User: The target is a DUF1877 family protein from Lysobacter: MDIAGNDAFADFDWSPRVLYWSLYAMNEADLAAVVEQAFGGAELLNADYPDGTPPHRVYSEIAMHQRDTVKKIATELSRLPIASMTKTRAWVRAAHPDRELPDDFPAYIRRHASALVKFYAAASESDQVVITWWD

The starting nanobody, numbered sequentially like the target, is: QVQLVESGGGLVQVGGSLRLSCVVSGSNFPKYPMGWYRQAPGKRREMVADIFFLGDDVYAGSVKGRFTISRDNAKKTSYLQMNNVKPEDTGVYYCRLKLDSTYWGQGTQVTVSS

Folding the sequences together gives this model.
């Protein structure tokens, strides 16, 4: 069973920016990179273009993580310090003064970080690949 | 096998500029998390700049406004443009790529002299 688990990402009017910005503010650059990795894939499924020219009709990349990578990501995401991340608003604003932050910063972090953790944990337990895309 | 090769390091005078390059081989060019890290003698490796595949970039406070990270997908290359360099910028600079695992280059030495 190959689940296109990106429905949770595609249905959110959000990006992983606030999550990895909070982690960078905590000097957790390695975990921030895992959050970024979770929204991508080690293999591009629509990257093979004849002559290196991308199809004009493809507006987003479709990426995949293999089962072993999904398990590694799930393990790393289980270590997210979500409670501490919710407390980083002032540091994130100082680092990114030109960016809008959610009005409900702690709730935003809890909702999206928890959803990401749960998604990868379920995919890992079910021995699934993860396919991601953006529209 | 994925390999990262840094180049462009060397000696640069205070206030000068240097451009580092990181060429990725052994895969289709990965668009996902790339970064530049550095390590000075006796210090931990620290993040200098990261570039997210959606075009968002993040910089260490000590380099913000002076350094710029970028990528060229056609050349499978990431760049770190270092402007107005300071003595504290001296160190070994590593390219990082996050795919199925974390890949590091072997590093390129940057030495800032007066």
């Amino acid at each position: 069973m190959d689940i296109a688990g990106n429905d949770a990402f595609a249905d959110f009017d959000w990006s992983p920016r606030v999550l990895y910005w909070s982690l960078y503010a905590m000097n957790e650059a390695d975990l921030a990179a895992v959050v970024e990795q979770a929204f991508g894939g080690a293999e591009l499924l629509n990257a093979d273009y004849p002559d290196g020219t991308p199809p004009h009709r493809v507006y987003s990349e479709i990426a995949m993580h293999q089962r072993d990578t999904v398990k590694k990501i799930a393990t790393e995401l289980s270590r997210l310090p979500i409670a501490s991340m919710t407390k980083t608003r002032a540091w994130v604003r100082a680092a990114h003064p030109d960016r809008e932050l959610p009005d409900d910063f702690p709730a935003y972090i809890r909702r999206h970080a928890s959803a990401l953790v749960k998604f990868y944990a379920a995919a890992s337990e079910s021995d699934q690949v993860v396919i991601t895309w953006w529209d | 096998q994925v390999q990262l090769v840094e180049s462009g390091g060397g000696l640069v005078q205070v206030g000068g500029s240097l451009r580092l390059s990181c060429v990725v081989s052994g895969s289709n060019f990965p668009k996902y998390p790339m970064g530049w890290y550095r390590q000075a003698p006796g210090k931990r490796r620290e993040m200098v700049a990261d570039i997210f595949f959606l075009g968002d970039d993040v910089y260490a406070g000590s380099v913000k406004g002076r350094f710029t990270i970028s990528r060229d997908n056609a050349k499978k290359t990431s760049y770190l443009q270092m402007n107005n360099v300071k003595p504290e910028d001296t160190g070994v600079y590593y390219c990082r790529l996050k795919l199925d695992s974390t890949y590091w280059g072997q590093g390129t030495q940057v030495t800032v002299s007066s």

Reply: Every structure and binding effect discussed here is a computational prediction, not a measurement.

User: The first design is L54F, in CDR2. The binder's Leu54 only grazes target Pro16 and Arg17. What happens?

Reply: Predicted affinity decreases sharply, and the variant has no reliable binding pose. The bulkier, more rigid ring may not fit here, although such light contacts do little to explain so large a loss. The starting design remains the parent.

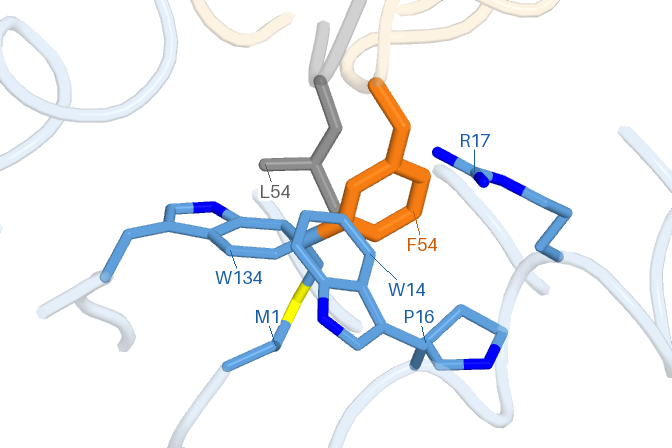
L54F near target Pro16, Arg17 and Trp134, with the old side chain in gray, the new one in orange and target residues in blue. Throughout, dashed lines are the polar contacts of just the one model drawn; only those that persist from model to model count as bonds in the text.

User: What about L99I? In CDR3, the binder's Leu99 rests against target Ala42 and makes a backbone hydrogen bond to Gln37.

Reply: This is predicted to be strongly deleterious, and the binder can no longer be placed with confidence. Isoleucine matches leucine in size but branches closer to the main chain, which could disturb both the packing and the hydrogen bond. Leucine stays.

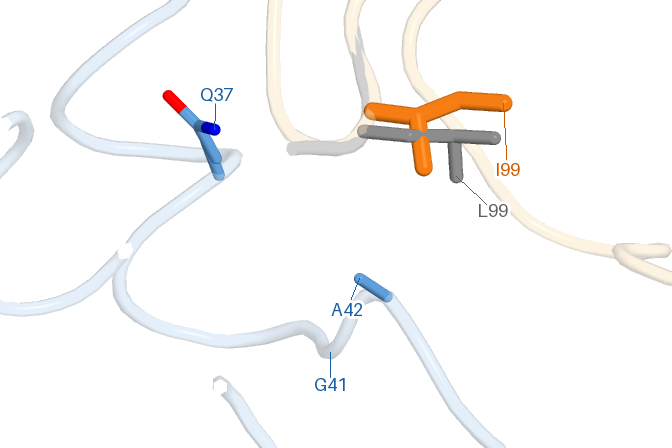
L99I beside target Gln37, Gly41 and Ala42.

User: Pro33, in the binder's CDR1, lies against target Glu36 and Gln37. How does P33H fare?

Reply: Predicted affinity is lower than the parent's, and no clear pose emerges. Proline restricts the backbone and offers a compact surface to the target helix, and histidine probably replaces neither feature.

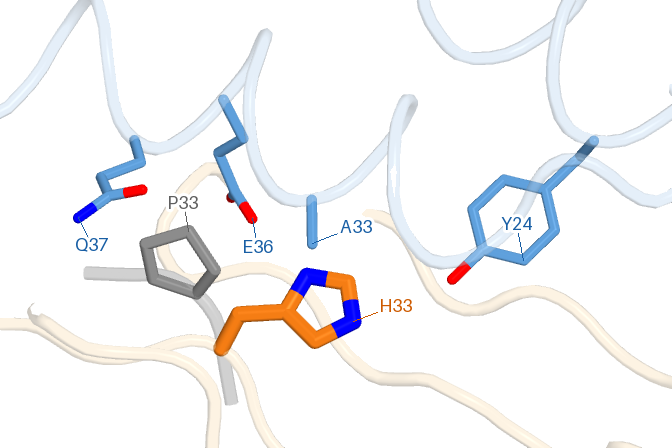
P33H with target Tyr24, Ala33, Glu36 and Gln37.

User: And P33Y, replacing the same proline next to target Glu36 and Gln37?

Reply: It is expected to reduce affinity greatly. Again there is no dependable pose. Tyrosine may crowd the helix while also removing the loop's backbone restraint, so the parent keeps its proline.

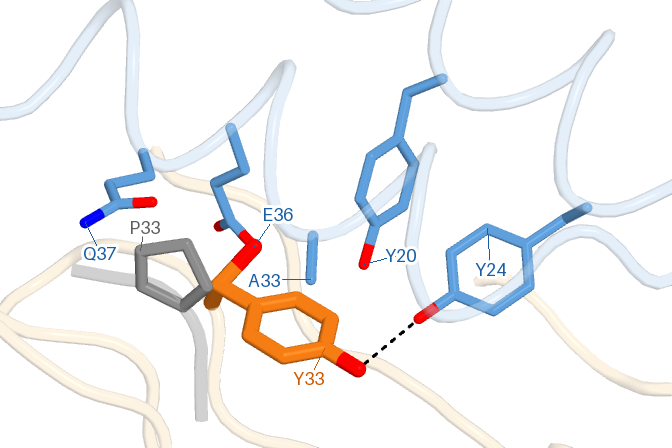
P33Y with target Tyr20, Tyr24, Ala33, Glu36 and Gln37.

User: The binder's Asp56, in CDR2, contacts target Arg17, Tyr20 and Trp21, hydrogen bonds to the latter two, and forms a salt bridge with target Arg99. What does D56P do?

Reply: Predicted affinity is far lower, with no convincing bound arrangement. An aspartate suits this patch of hydrogen bond donors and positive charges. Proline offers no matching polar group and may also distort the backbone.

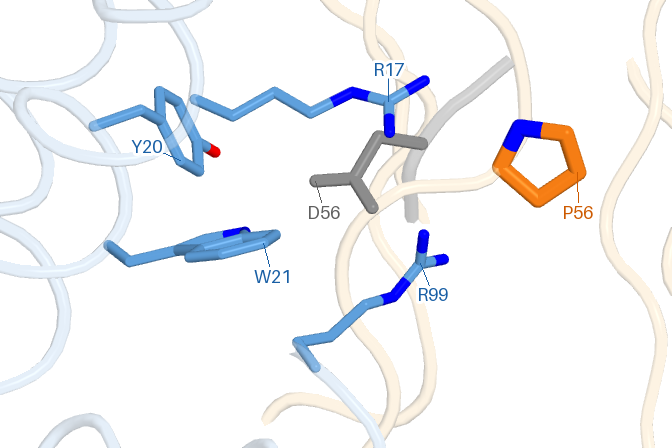
D56P among target Arg17, Tyr20, Trp21 and Arg99.

User: Also in CDR2, Phe53 sits against target Phe39, Gly40 and Trp134. What does F53R do?

Reply: Predicted affinity increases, and this design becomes the parent. Arg53 keeps the Gly40 contact and makes a backbone hydrogen bond to target Glu36. Elsewhere, binder Met47 gains contact with target Ala29, and binder Phe52 with target Tyr24. The binder's Lys31, Phe52 and Val58 lose their packing against target Glu61, Pro16 and Tyr20, respectively. A long, positive side chain plausibly suits the acidic surface around Glu36.

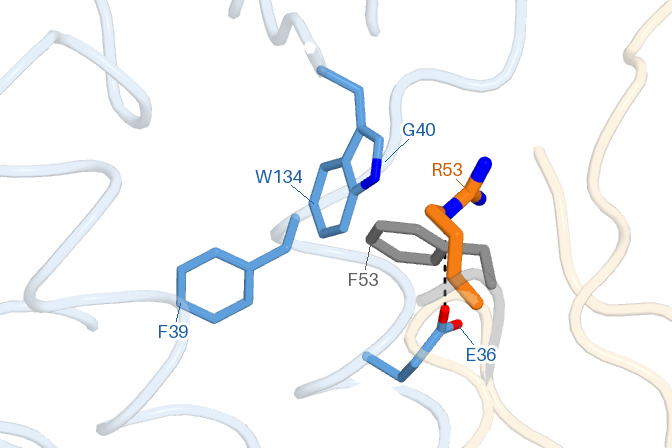
F53R near target Glu36, Phe39, Gly40 and Trp134.

User: With Arg53 now touching target Gly40 and hydrogen bonding to Glu36, what is the effect of R53D?

Reply: The substitution is predicted to be highly deleterious. No trustworthy pose remains. Aspartate is much shorter and reverses the charge, so repulsion from Glu36 is a likely cause. Arginine is retained.

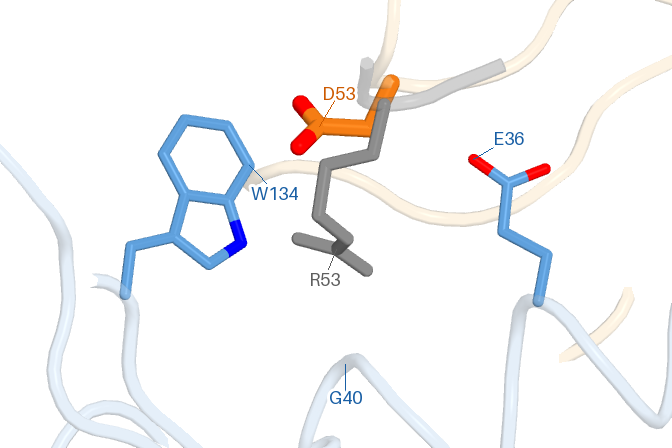
R53D near target Glu36, Gly40 and Trp134.

User: In CDR3, Lys98 lies along target Ala33, Val34 and Gln37. How about K98F?

Reply: Predicted affinity decreases steeply, and the binder's placement becomes uncertain. Lysine's flexible chain can follow a helix surface while leaving its charge in water, something a broad, rigid ring probably cannot imitate.

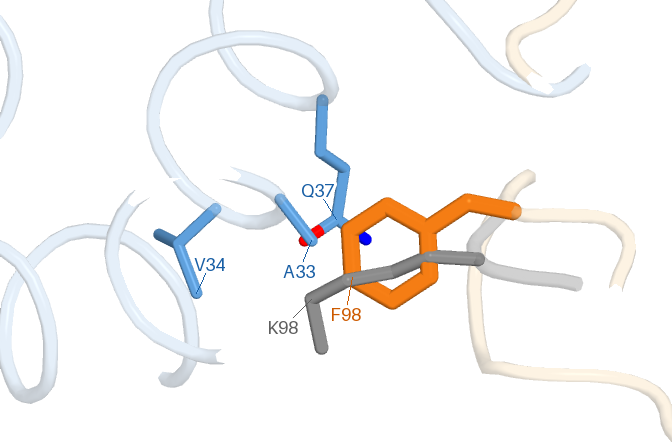
K98F against target Ala33, Val34 and Gln37.

User: Asp50, in CDR2, both touches and hydrogen bonds to target Tyr24. What follows from D50P?

Reply: It is expected to reduce affinity by a wide margin, and it yields no well-defined complex. Proline removes the carboxylate that can accept a bond from the tyrosine hydroxyl, and it likely strains the strand leading into the loop.

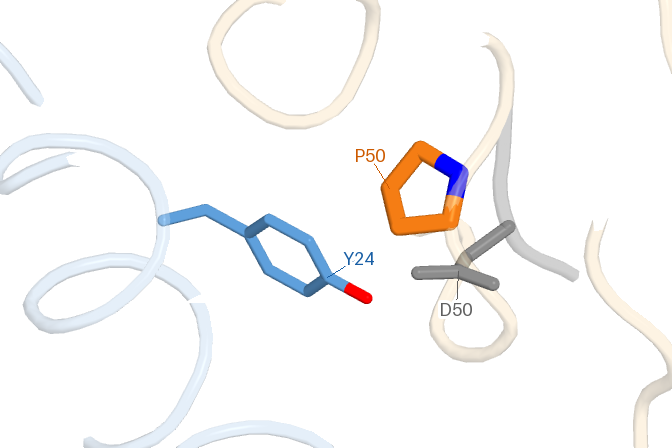
D50P beside target Tyr24, with the variant laid onto the parent's pose.

User: In the parent, CDR3's Asp100 only brushes target Gln37, Ala42 and Thr69. What happens with D100S?

Reply: Predicted affinity is much lower, and no pose is well supported. Those faint contacts do not explain the result. Aspartate might help shape CDR3 or balance nearby charges, but that is conjecture.

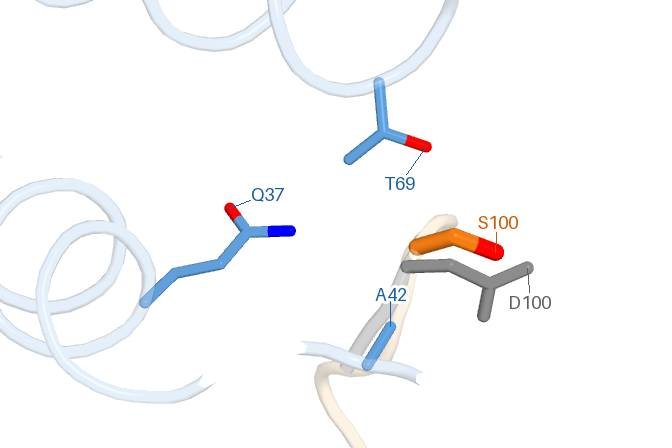
D100S with target Gln37, Ala42 and Thr69.

User: Arg96, also in CDR3, makes marginal contact with target Ala33. How does R96K compare?

Reply: This one is predicted to be deleterious. Lys96 still just reaches Ala33, but binder Asp56 loses its packing against target Tyr20, and binder Lys98 loses target Val34. Since the charge is preserved, arginine's shape or hydrogen bonding may support the interface indirectly.

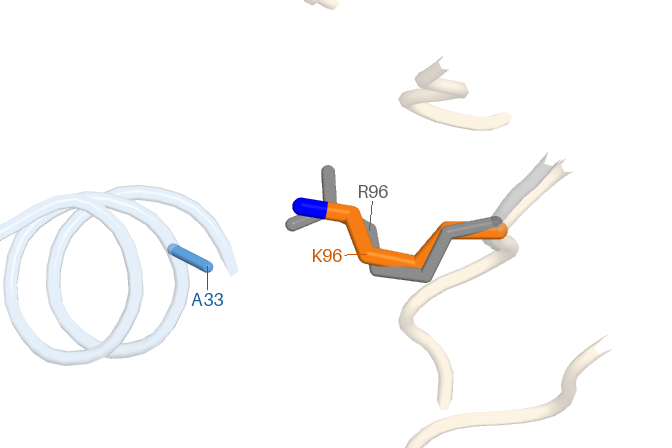
R96K near target Ala33.

User: The parent's Pro33 now packs against target Glu36 alone. What about P33A?

Reply: Predicted affinity decreases markedly. Ala33 still touches Glu36, so the contacts do not account for the loss. With a small residue faring poorly as well as larger ones, proline's hold on the backbone looks more important than crowding.

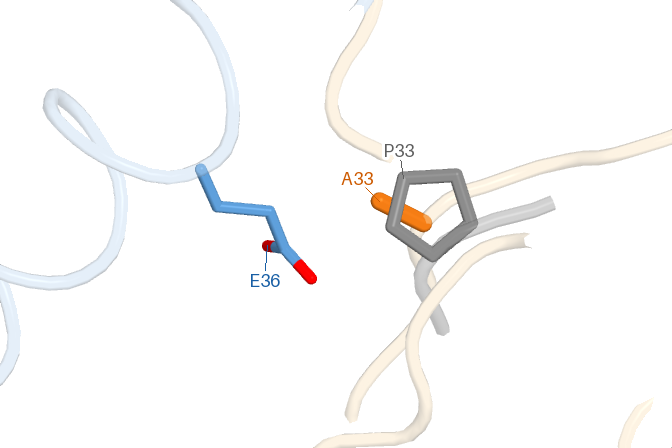
P33A beside target Glu36.

User: Phe52, in CDR2, meets target Tyr20, Tyr24 and Glu36. What does F52L bring?

Reply: It is predicted to be roughly neutral, and the parent keeps phenylalanine. Leu52 holds on to Tyr20 and Glu36 but gives up Tyr24. This suggests that a sizeable hydrophobic side chain does most of the job without being aromatic.

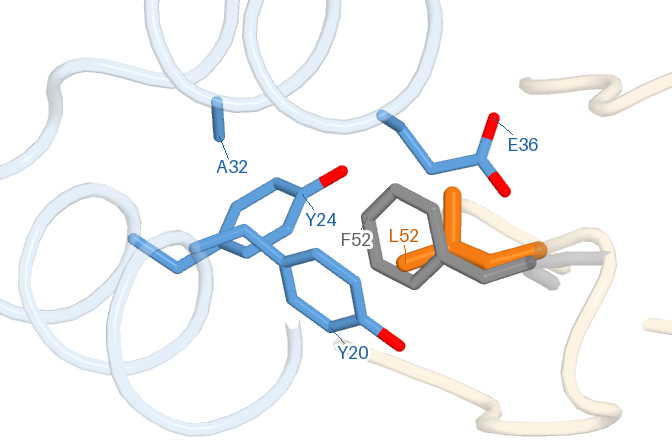
F52L among target Tyr20, Tyr24, Ala32 and Glu36.

User: And P33S, at the binder proline that rests on target Glu36?

Reply: Serine is expected to reduce affinity severely, leaving no credible pose. Histidine, tyrosine, alanine and serine all fall short despite their different sizes and polarities, which supports the idea that proline sets the shape of CDR1.

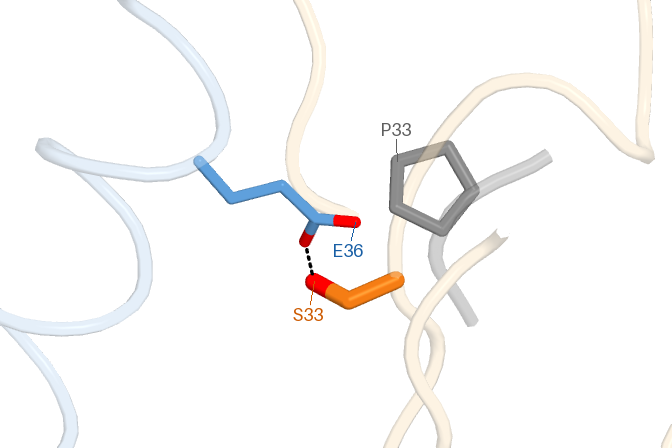
P33S beside target Glu36.

User: What about R96S, where the binder's arginine scarcely reaches target Ala33?

Reply: Predicted affinity is far lower, and the bound orientation is unresolved. Direct contact explains little here. Serine gives up the length and charge that lysine largely preserves, and it costs more, consistent with Arg96 supporting the surrounding binder structure.

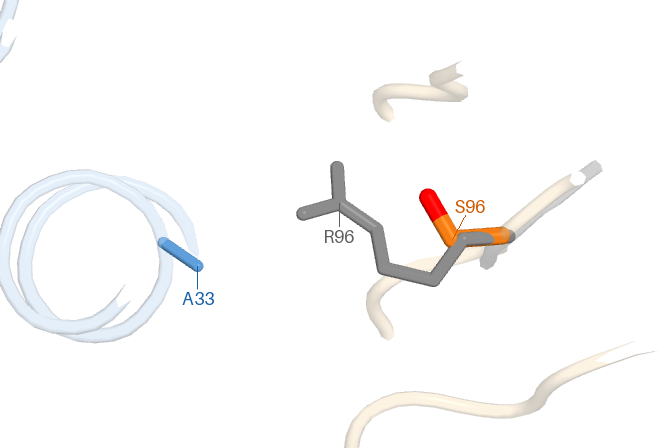
R96S near target Ala33.

User: How does R53I fare, replacing the binder arginine that contacts target Glu36 and Gly40?

Reply: It is predicted to be strongly deleterious, with no reliable pose. Isoleucine is uncharged, so repulsion cannot be the whole story at this position. Both it and aspartate lack arginine's reach and positive charge, and its branching near the backbone may add a poor fit.

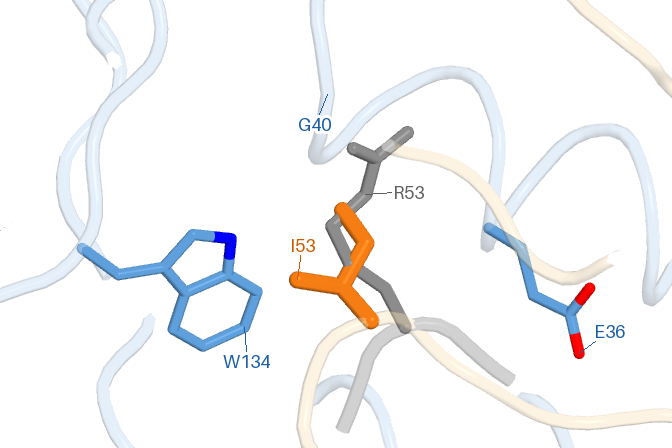
R53I near target Glu36, Gly40 and Trp134.

User: D50N changes the binder aspartate that hydrogen bonds to target Tyr24. What is the outcome?

Reply: Predicted affinity decreases. The binder adopts a different pose, in which Asn50 has no consistent target contact. Asparagine is similar in shape but neutral and a weaker acceptor, so this result and the proline one both point to a role for the carboxylate. Asp50 stays.

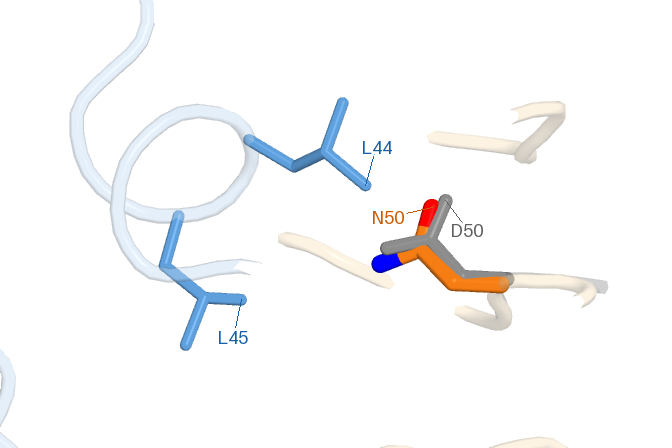
D50N with target Leu44 and Leu45, with the parent laid onto the new pose.

User: Val58, in CDR2, touches target Tyr24 in the parent. What is the outcome of V58F?

Reply: It is expected to enhance affinity, and the substitution is carried forward. Phe58 packs against target Tyr20, Trp21 and Tyr24, probably because its ring spans more of this aromatic helix face than valine can. Binder Tyr37 gains a hydrogen bond to target Asp30, while binder Phe52 and Arg53 gain packing against target Ala32 and Glu36, respectively. Binder Lys64 loses its hydrogen bond to the backbone of target Ala95.

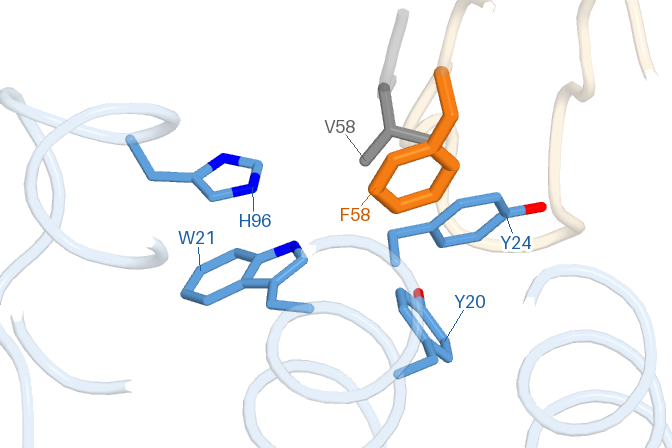
V58F with target Tyr20, Trp21, Tyr24 and His96.

User: Which design is best overall?

Reply: The one combining F53R and V58F. Its predicted affinity is much higher than the starting design's, with moderate confidence in the modelled interface. Its sequence is: QVQLVESGGGLVQVGGSLRLSCVVSGSNFPKYPMGWYRQAPGKRREMVADIFRLGDDFYAGSVKGRFTISRDNAKKTSYLQMNNVKPEDTGVYYCRLKLDSTYWGQGTQVTVSS

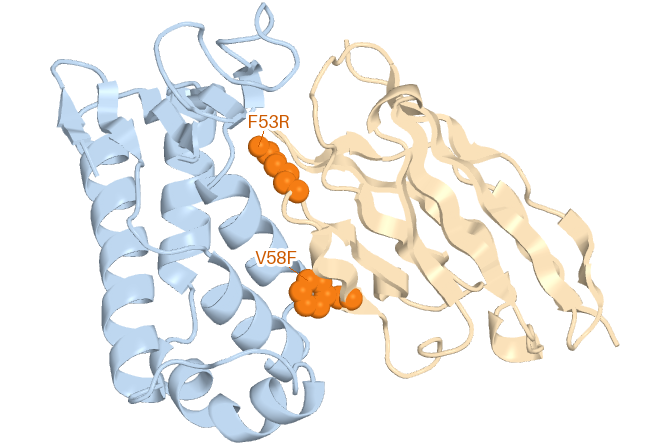
The whole final complex, with the target in pale blue, the binder in pale orange and the side chains introduced by F53R and V58F as orange spheres.

User: What does this target want from a binder?

Reply: The predictions favor a CDR2 that covers target Tyr20, Trp21 and Tyr24 with hydrophobic side chains: phenylalanine at binder position 58, and phenylalanine or leucine at 52. They also favor aspartates alongside. In the final model, binder Asp50 hydrogen bonds to target Tyr24, while binder Asp56 bonds to target Tyr20 and Trp21 and pairs with Arg17.

At binder position 53 they favor arginine, which in that model forms salt bridges with target Glu36 and Glu61. Leucine is preferred to phenylalanine at 54, where it ends up against target Pro16, Arg17 and Trp134. Along the target stretch from Ala33 to Ala42, the binder is best served by proline at 33, a flexible lysine at 98 and leucine at 99.

The predictions disfavor replacing binder Pro33, putting proline at 50 or 56, neutralizing Asp50, placing aspartate or isoleucine at 53, and introducing phenylalanine at 98 or isoleucine at 99. They also favor keeping binder Arg96 and Asp100, whose replacement lowers predicted affinity even when they hardly touch the target.